Side-chain replacements in a nanobody designed against NapF

The target was the ferredoxin-type protein NapF from Pseudovibrio, possibly a single domain of it. The site combined helices and loops, offering hydrophobic side chains, exposed backbone and several charged residues.

Target sequence: MQAQMERRRFLGISKYAEDKPCPPYSISIDKFSDACTGCGDCVSACPEKILLISERSRLAVVDFGMGSCTFCEECVDACKEGALVKTDEAPWAMKATIGSNCLSFQKIACRACADFCEMRAIRFHLGLGGQQIPDLDSEACTGCGACLVACPNGSIEMREIKLQEEVL

Starting nanobody (VHH) sequence: QLQLVESGGGLVQPGGSLRLSCEASGFISSTTSNGWYRQAPGKQRELVAFIYSDGGTDYADSVKGRFTISRDNAKNTVYLQMNSLRPEDTAIYYCAAIQRRGRGVRKYWGKGTPVTVSS

Backbone model:
Amino acid sequence: MQAQMERRRFLGISKYAEDKPCPPYSISIDKFSDACTGCGDCVSACPEKILLISERSRLAVVDFGMGSCTFCEECVDACKEGALVKTDEAPWAMKATIGSNCLSFQKIACRACADFCEMRAIRFHLGLGGQQIPDLDSEACTGCGACLVACPNGSIEMREIKLQEEVL
Amino acid sequence: QLQLVESGGGLVQPGGSLRLSCEASGFISSTTSNGWYRQAPGKQRELVAFIYSDGGTDYADSVKGRFTISRDNAKNTVYLQMNSLRPEDTAIYYCAAIQRRGRGVRKYWGKGTPVTVSS
């Protein structure tokens, strides 16, 4: 209860009350919030203009509303606080998730997400009703957000998939 | 970069028609998709009509059969023909463009054009 530290684990408070993720290349969430000063150097450096300083948390966050990540590392190069670091592993654990409001589930011939997916992580198969059903290959997905940008009705979310831990 | 300018909005009686235009300036690519969205007072912005890069179209259920999206690539202009207008269609209408720019995907919005349907 007087657990400022537990607020980081408690749903809907502190950092996780923020609905935008930390940038790619972020150090672990606990360490990122301590290291990031909200200076905005990564925001200025991002050519895709997808980074901003959250008014709520005062930390750097990603907003895919207007653009996608190209993983160019300009944000890492600009960060002098060590909150963003180069890695030989995946830049982050974020993956796209196709929600139930997808037009294809409503028998509309929508292929927008697949058309913009550079990794070809989204494929379609024929459903029982003759509709085209999108399938996302989370292993191929980089979490770039392109499909979210392209989705006509906002049916795609970016989520951290549990690739880092064992969850049912 | 890419700028979108909507026009054609205004005041119209129920049952009337309007044609909205969205003229694009700047770089246009063959992978561009376009949409019309609307936001009524106190409501969230919602999809009205969408046209894909291959020319396919989709519509919100509330406007099917009454609205038609089209695109004239030679004029870099997207249209929304709105027929049989109802008071519930009153909103600010926004044009959007989604296109690939290099390796990235970008979305652009116009400033909006108001449409009022009232007797």

All structures and outcomes described here were computed, and none has been tested experimentally. Residues are numbered sequentially along each chain rather than by an antibody scheme.

Initially, the binder's CDR2 and adjacent framework lay against target Ile108, Cys110, Ala112 and Pro152, while CDR3 reached from target Phe116 and Glu118 to Glu48 and Met66. Each step made replacements in the parent sequence, meaning the best binder design up to that point.

The first step changed Gln99 to Tyr and Arg100 to Ala, and predicted affinity was far lower. The arginine had rested against target Phe116 and hydrogen bonded to its backbone, whereas the glutamine only grazed it. Losing that bond may have mattered, but the variant could not be placed reliably on the target.

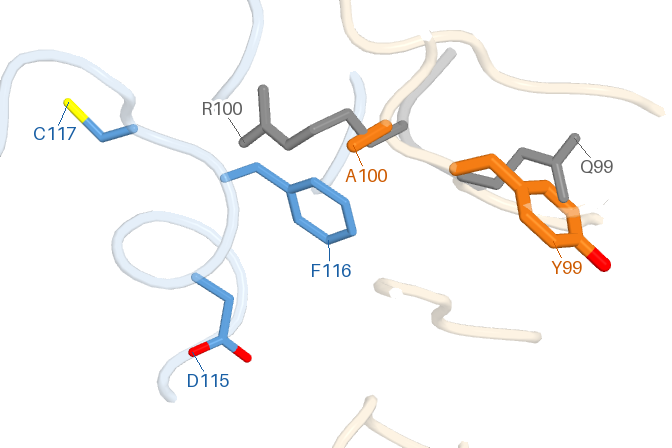
Gln99 to Tyr and Arg100 to Ala near target Asp115, Phe116 and Cys117, with old side chains gray, new ones orange and target residues blue. These views use one predicted model apiece and draw its polar contacts as dashes; the description keeps to bonds found in a majority of the models.

With Tyr52 to Arg and Arg100 to Trp, the nanobody was predicted to bind more weakly. Arg52 kept contact with target Cys110 and bonded to the Ala109 backbone, but left Ala112. Trp100 lay against target Phe116 without the backbone hydrogen bond, and binder Arg106 lost its salt bridge to target Glu48. Either replacement could have been responsible.

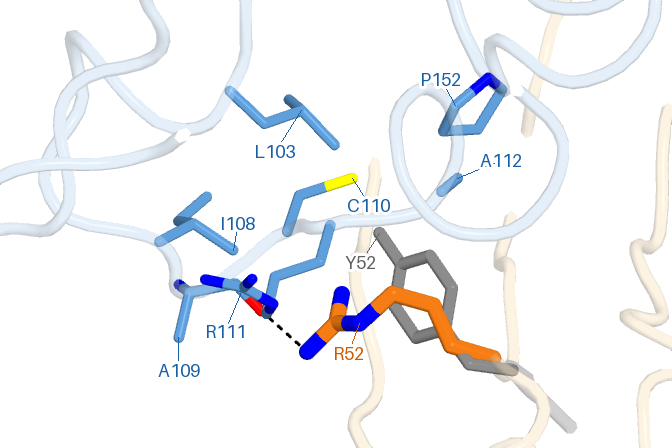
Tyr52 to Arg beside target Ala109, Cys110 and Ala112.

Changing Tyr52 to Trp and Asp58 to Ser left predicted affinity about the same, and the parent sequence was retained. The larger ring met target Leu103 and Cys110 instead of Cys110 and Ala112, while the serine gave up most of the contact with target Ile108. Gains and losses in packing may have cancelled.

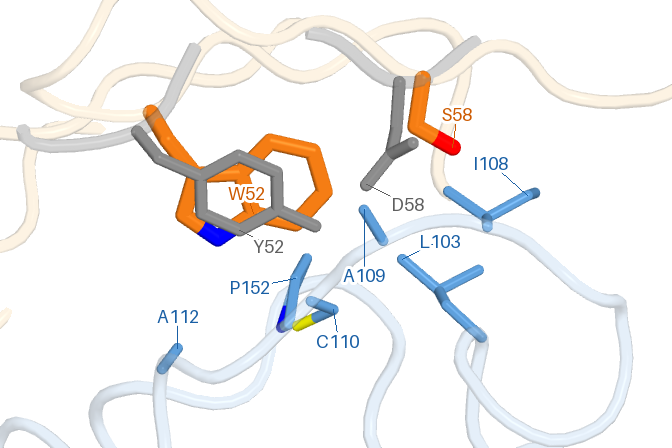
Tyr52 to Trp and Asp58 to Ser, with target Leu103, Ile108 and Cys110.

Arg103 to Gly with Arg106 to Lys made no appreciable difference to predicted binding and was not adopted. Glycine removed a salt bridge to target Glu118, suggesting that this pairing was dispensable. Lysine, still long and positive, preserved the salt bridge to target Glu48 and bonded to that residue's backbone instead of that of Pro47.

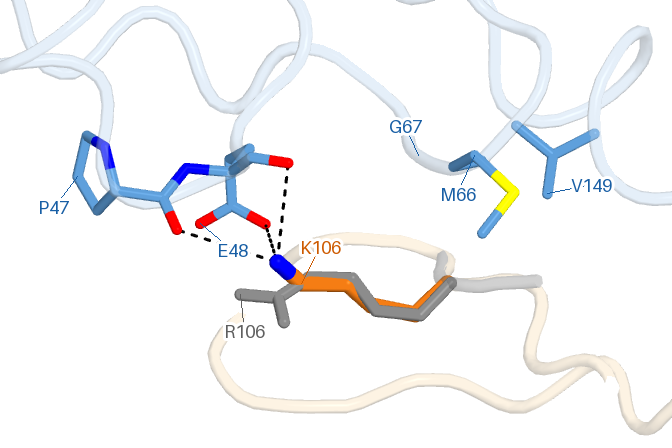
Arg106 to Lys near target Pro47 and Glu48.

The single replacement Arg106 to Val was predicted to weaken binding greatly. No dependable complex emerged, so the new contacts were unknown. A short hydrocarbon side chain can supply neither the salt bridge to target Glu48 nor the hydrogen bond to the Pro47 backbone, which plausibly explained why valine failed where lysine had been tolerated.

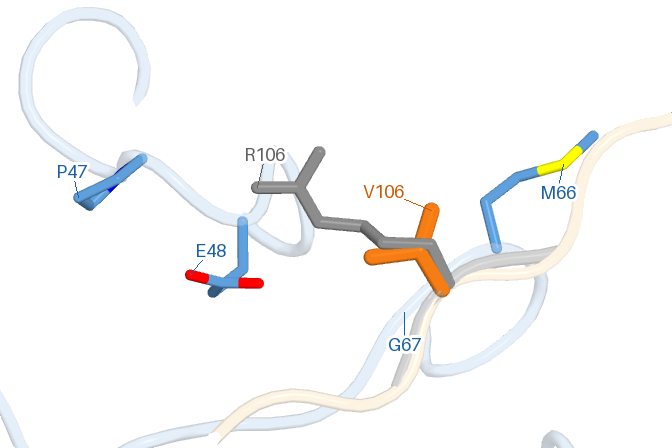
Arg106 to Val, with target Pro47, Glu48 and Met66.

Predicted affinity was lower after Ser33 to Pro and Tyr52 to Ile. Isoleucine still reached target Cys110 but no longer Ala112, and proline, like serine, only brushed the surface. Binder Arg100 moved its hydrogen bond from the backbone of target Phe116 to that of Asp115. The missing ring or a stiffer CDR1 might have accounted for the decline.

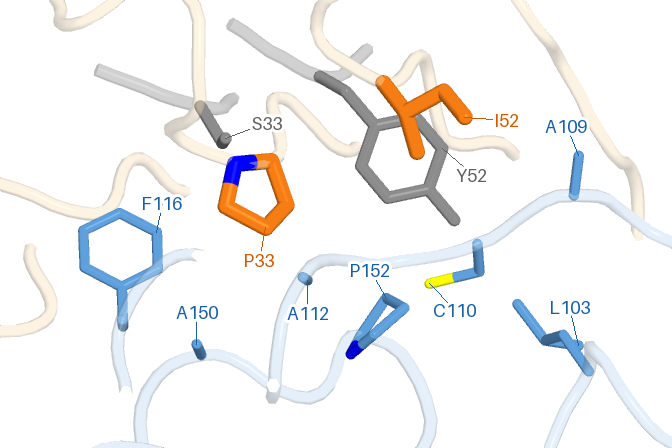
Ser33 to Pro and Tyr52 to Ile near target Cys110, Ala112 and Phe116.

Next came Phe50 to Tyr, which was predicted to strengthen binding greatly and entered the parent sequence. The ring stayed on target Pro152 and now also reached Ala112, while binder Tyr52 gained contact with target Arg111. The added hydroxyl, later seen bonding to the backbone of target Ala150, may have helped seat CDR2 against this partly polar surface.

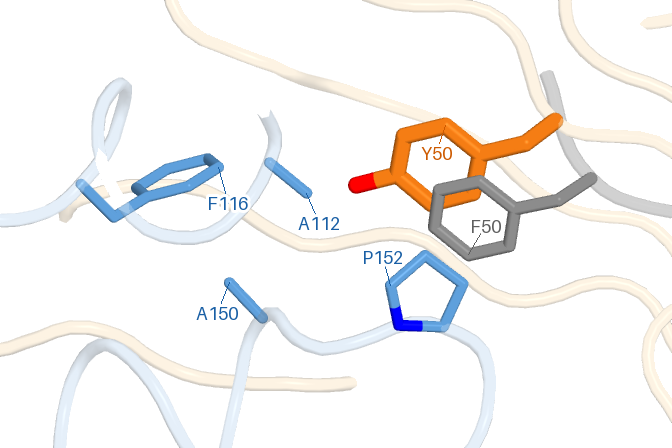
Phe50 to Tyr among target Ala112, Ala150 and Pro152.

A variant carrying Tyr50 to Thr and Arg106 to Ile was predicted to bind much more weakly than this new parent. Threonine made no lasting contact where the ring had covered target Ala112 and Pro152. Isoleucine lost the polar links to target Pro47 and Glu48, and binder Lys107 and Trp109 ceased packing against target Met66. Two separate patches therefore suffered at once.

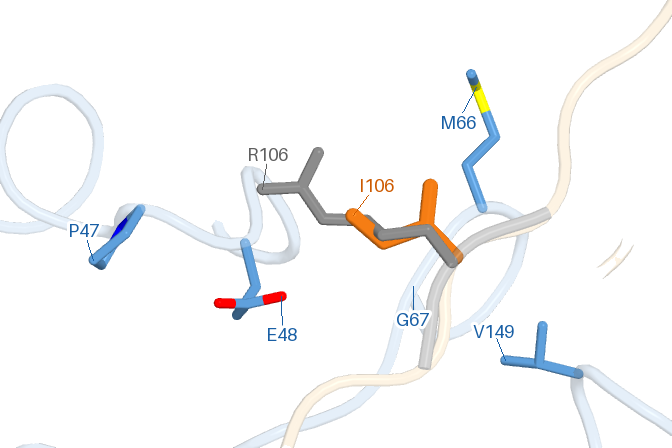
Arg106 to Ile beside target Pro47, Glu48 and Met66.

Tyr52 to Asn together with Val105 to Leu lowered predicted affinity sharply. The tyrosine had spanned target Cys110 to Ala112. The valine had sat among target Phe116, Ala146 and Val149, its backbone hydrogen bonded to Ser68. Leucine may have fitted poorly there, or asparagine covered too little, but the modelled complex was too uncertain to tell.

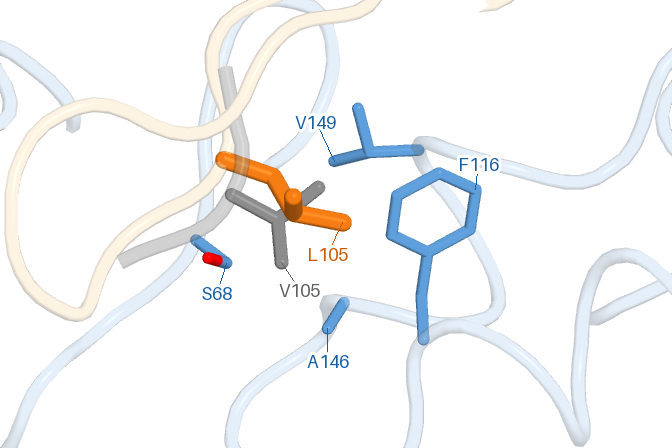
Val105 to Leu among target Ser68, Phe116, Ala146 and Val149.

The following step, Arg100 to Lys and Gly104 to Asp, was predicted to weaken binding substantially. Lysine touched target Phe116 but lacked the arginine's hydrogen bond to its backbone. Aspartate put a negative charge beside target Glu48, where glycine had hardly made contact. Repulsion was a likely contributor, though it could not be separated from the lost bond.

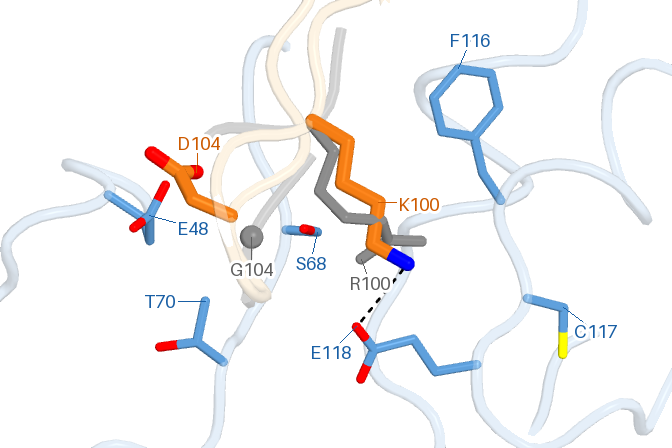
Arg100 to Lys and Gly104 to Asp, with target Glu48 and Phe116.

When Tyr50 to Leu was combined with Asp54 to His, predicted affinity was much lower. Leucine retained target Pro152 but not Ala112, and binder Tyr52 lost packing against target Arg111 and Ala112. In the parent sequence, Asp54 formed a salt bridge with that arginine, whereas histidine found no stable partner. CDR2 appeared to have loosened as a whole.

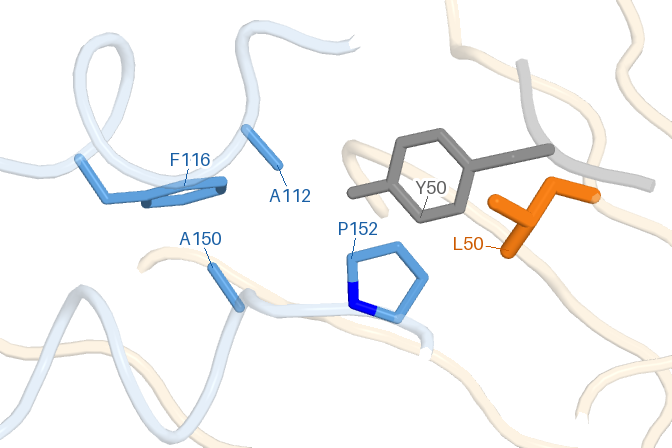
Tyr50 to Leu near target Ala112 and Pro152.

Gln99 to Leu and Val105 to Trp gave a design predicted to bind far more weakly. Its position on the target was unresolved. Since the glutamine had scarcely contacted NapF, the likelier explanation was that tryptophan overfilled the valine's space among target Phe116, Ala146 and Val149, although neither replacement was tested alone.

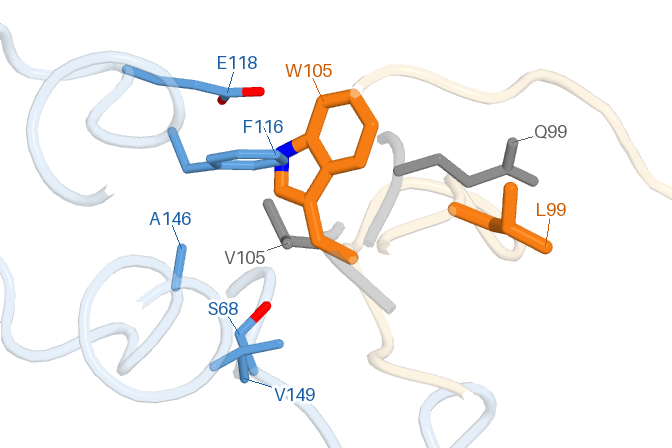
Gln99 to Leu and Val105 to Trp, with target Ser68, Phe116, Ala146 and Val149.

Predicted affinity was far lower with Asp54 to Ser and Gly56 to Leu. Neither new side chain engaged the target consistently, and the salt bridge to target Arg111 disappeared. Binder Tyr50 and Tyr52 also lost their respective packing against target Ala112 and Arg111, suggesting that the charge pair had helped hold the loop in place.

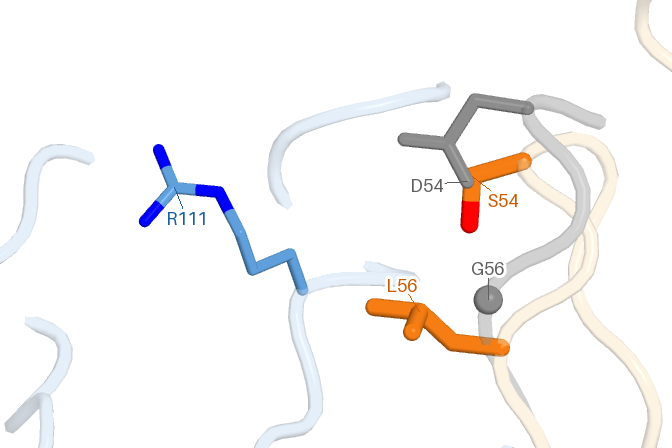
Asp54 to Ser and Gly56 to Leu beside target Arg111.

On its own, Asp54 to Trp was predicted to weaken binding greatly. Tryptophan merely skimmed target Asp115, the salt bridge to Arg111 was gone, and the same two tyrosine contacts were lost. Together with the histidine and serine variants, this pointed to a need for negative charge at binder position 54.

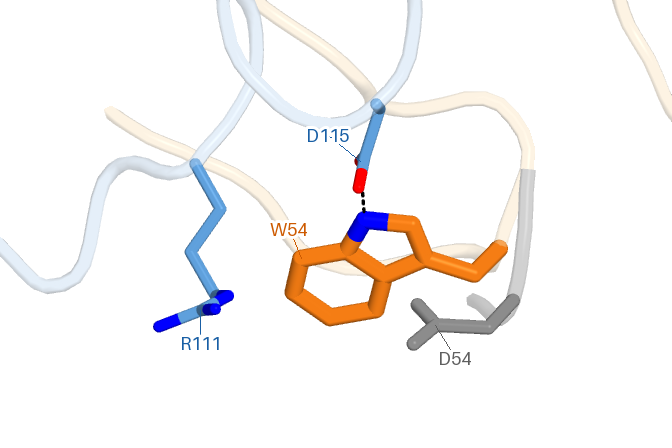
Asp54 to Trp near target Arg111 and Asp115.

With Ser33 to Ala and Asp58 to Ala, the nanobody was predicted to bind more tightly, and both replacements were carried forward. Ala33 lay against target Phe116, as serine had in the parent sequence. Ala58 largely withdrew from target Ile108, while binder Tyr52 traded packing against target Arg111 for a hydrogen bond to the Ala109 backbone. Removing polar groups from beside hydrophobic residues may have reduced the cost of shedding water.

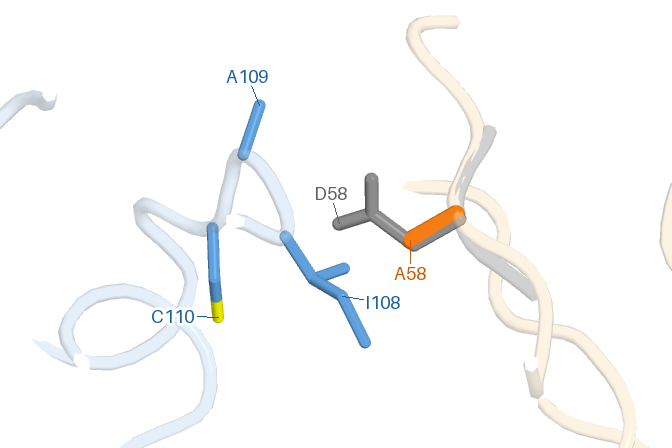
Asp58 to Ala beside target Ile108, Ala109 and Cys110.

Tyr50 to Phe and Arg101 to Glu gave a higher predicted affinity, and this variant became the parent sequence. Phenylalanine kept target Pro152 but gave up Ala112 and the hydrogen bond to the Ala150 backbone. Neither residue at position 101 made a persistent contact. Elsewhere, binder Thr31 gained contact with target Phe116, and Arg106 shifted its hydrogen bond to the backbone of target Glu48. These contacts did not readily explain the gain, given the earlier advantage of tyrosine.

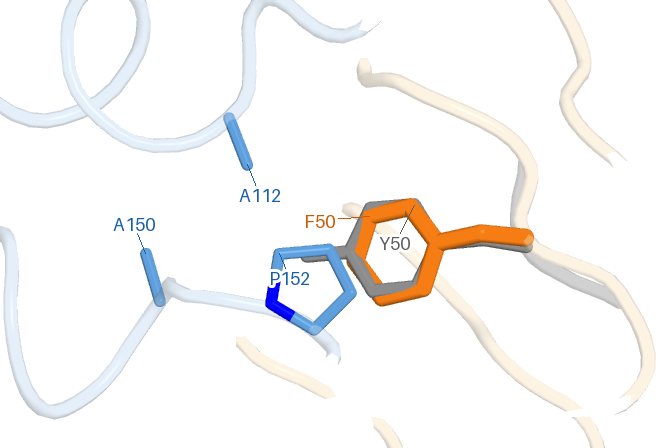
Tyr50 to Phe, with target Ala112, Ala150 and Pro152.

After Arg103 to Thr, predicted affinity was essentially unchanged, so the arginine stayed. Threonine lost the salt bridge to target Glu118 and only grazed Thr70. As with glycine earlier, the loss seemed to cost little, perhaps because water satisfied these charges about as well.

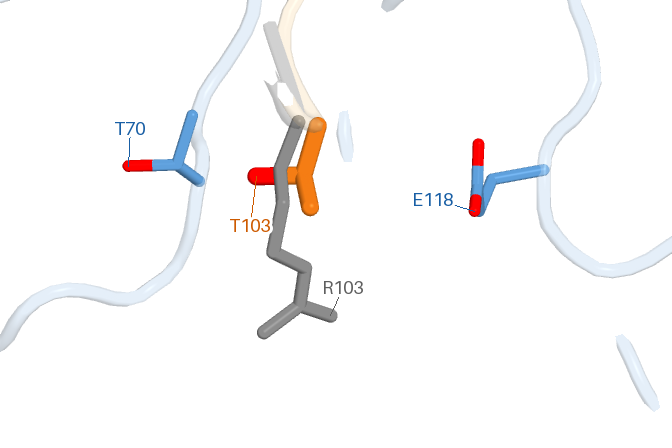
Arg103 to Thr near target Thr70 and Glu118.

Arg100 to Leu with Val105 to Asn was predicted to weaken binding severely. No trustworthy arrangement of the two proteins was obtained. Leucine could not reproduce the arginine's hydrogen bond to target Phe116, and asparagine would bring a polar amide into the valine's hydrophobic surroundings, so either might have contributed.

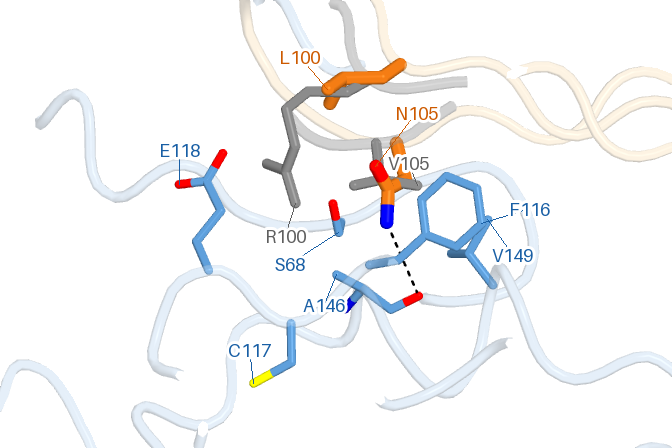
Arg100 to Leu and Val105 to Asn, with target Ser68, Phe116, Ala146 and Val149.

The best design overall carried Ser33 to Ala, Asp58 to Ala and Arg101 to Glu, with position 50 back at phenylalanine. It was predicted to bind much more tightly than the starting nanobody, and its interface was modelled with confidence.

Final sequence: QLQLVESGGGLVQPGGSLRLSCEASGFISSTTANGWYRQAPGKQRELVAFIYSDGGTAYADSVKGRFTISRDNAKNTVYLQMNSLRPEDTAIYYCAAIQREGRGVRKYWGKGTPVTVSS

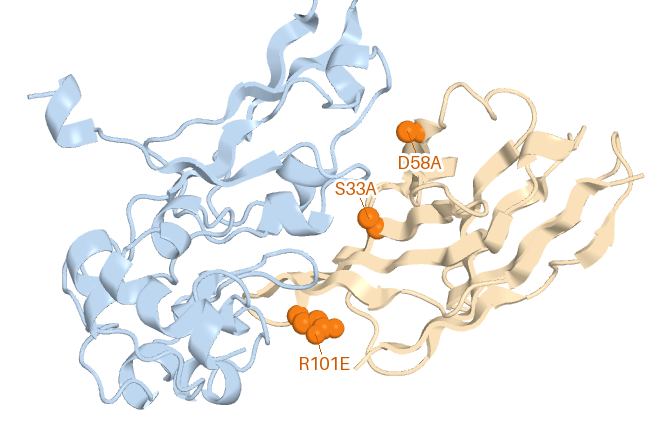
The final complex, with the target pale blue, the binder pale orange and side chains that differ from the start as orange spheres.

Taken together, the predictions favored hydrophobic packing flanked by specific polar contacts. In CDR2, they favored aspartate at position 54 facing target Arg111, and aromatic rings at 50 and 52 over target Pro152 and Cys110. Tyrosine outperformed phenylalanine at 50 in the only direct comparison, although the best design had phenylalanine. In CDR3, they favored a long, positive side chain at 106 near target Glu48. On the weaker evidence of paired replacements, they also favored valine at 105 against target Phe116, Ala146 and Val149, arginine at 100 for the Phe116 backbone, and alanine at 33 and 58. Position 103 was permissive, and 101 accepted glutamate.

The changes most clearly disfavored by the predictions were exchanging the charged residue at 54 or 106 for a hydrophobic one. Non-aromatic residues at 50 or 52, larger or polar residues at 105, and an acid at 104 beside target Glu48 also appeared best avoided, although each was seen only alongside another replacement.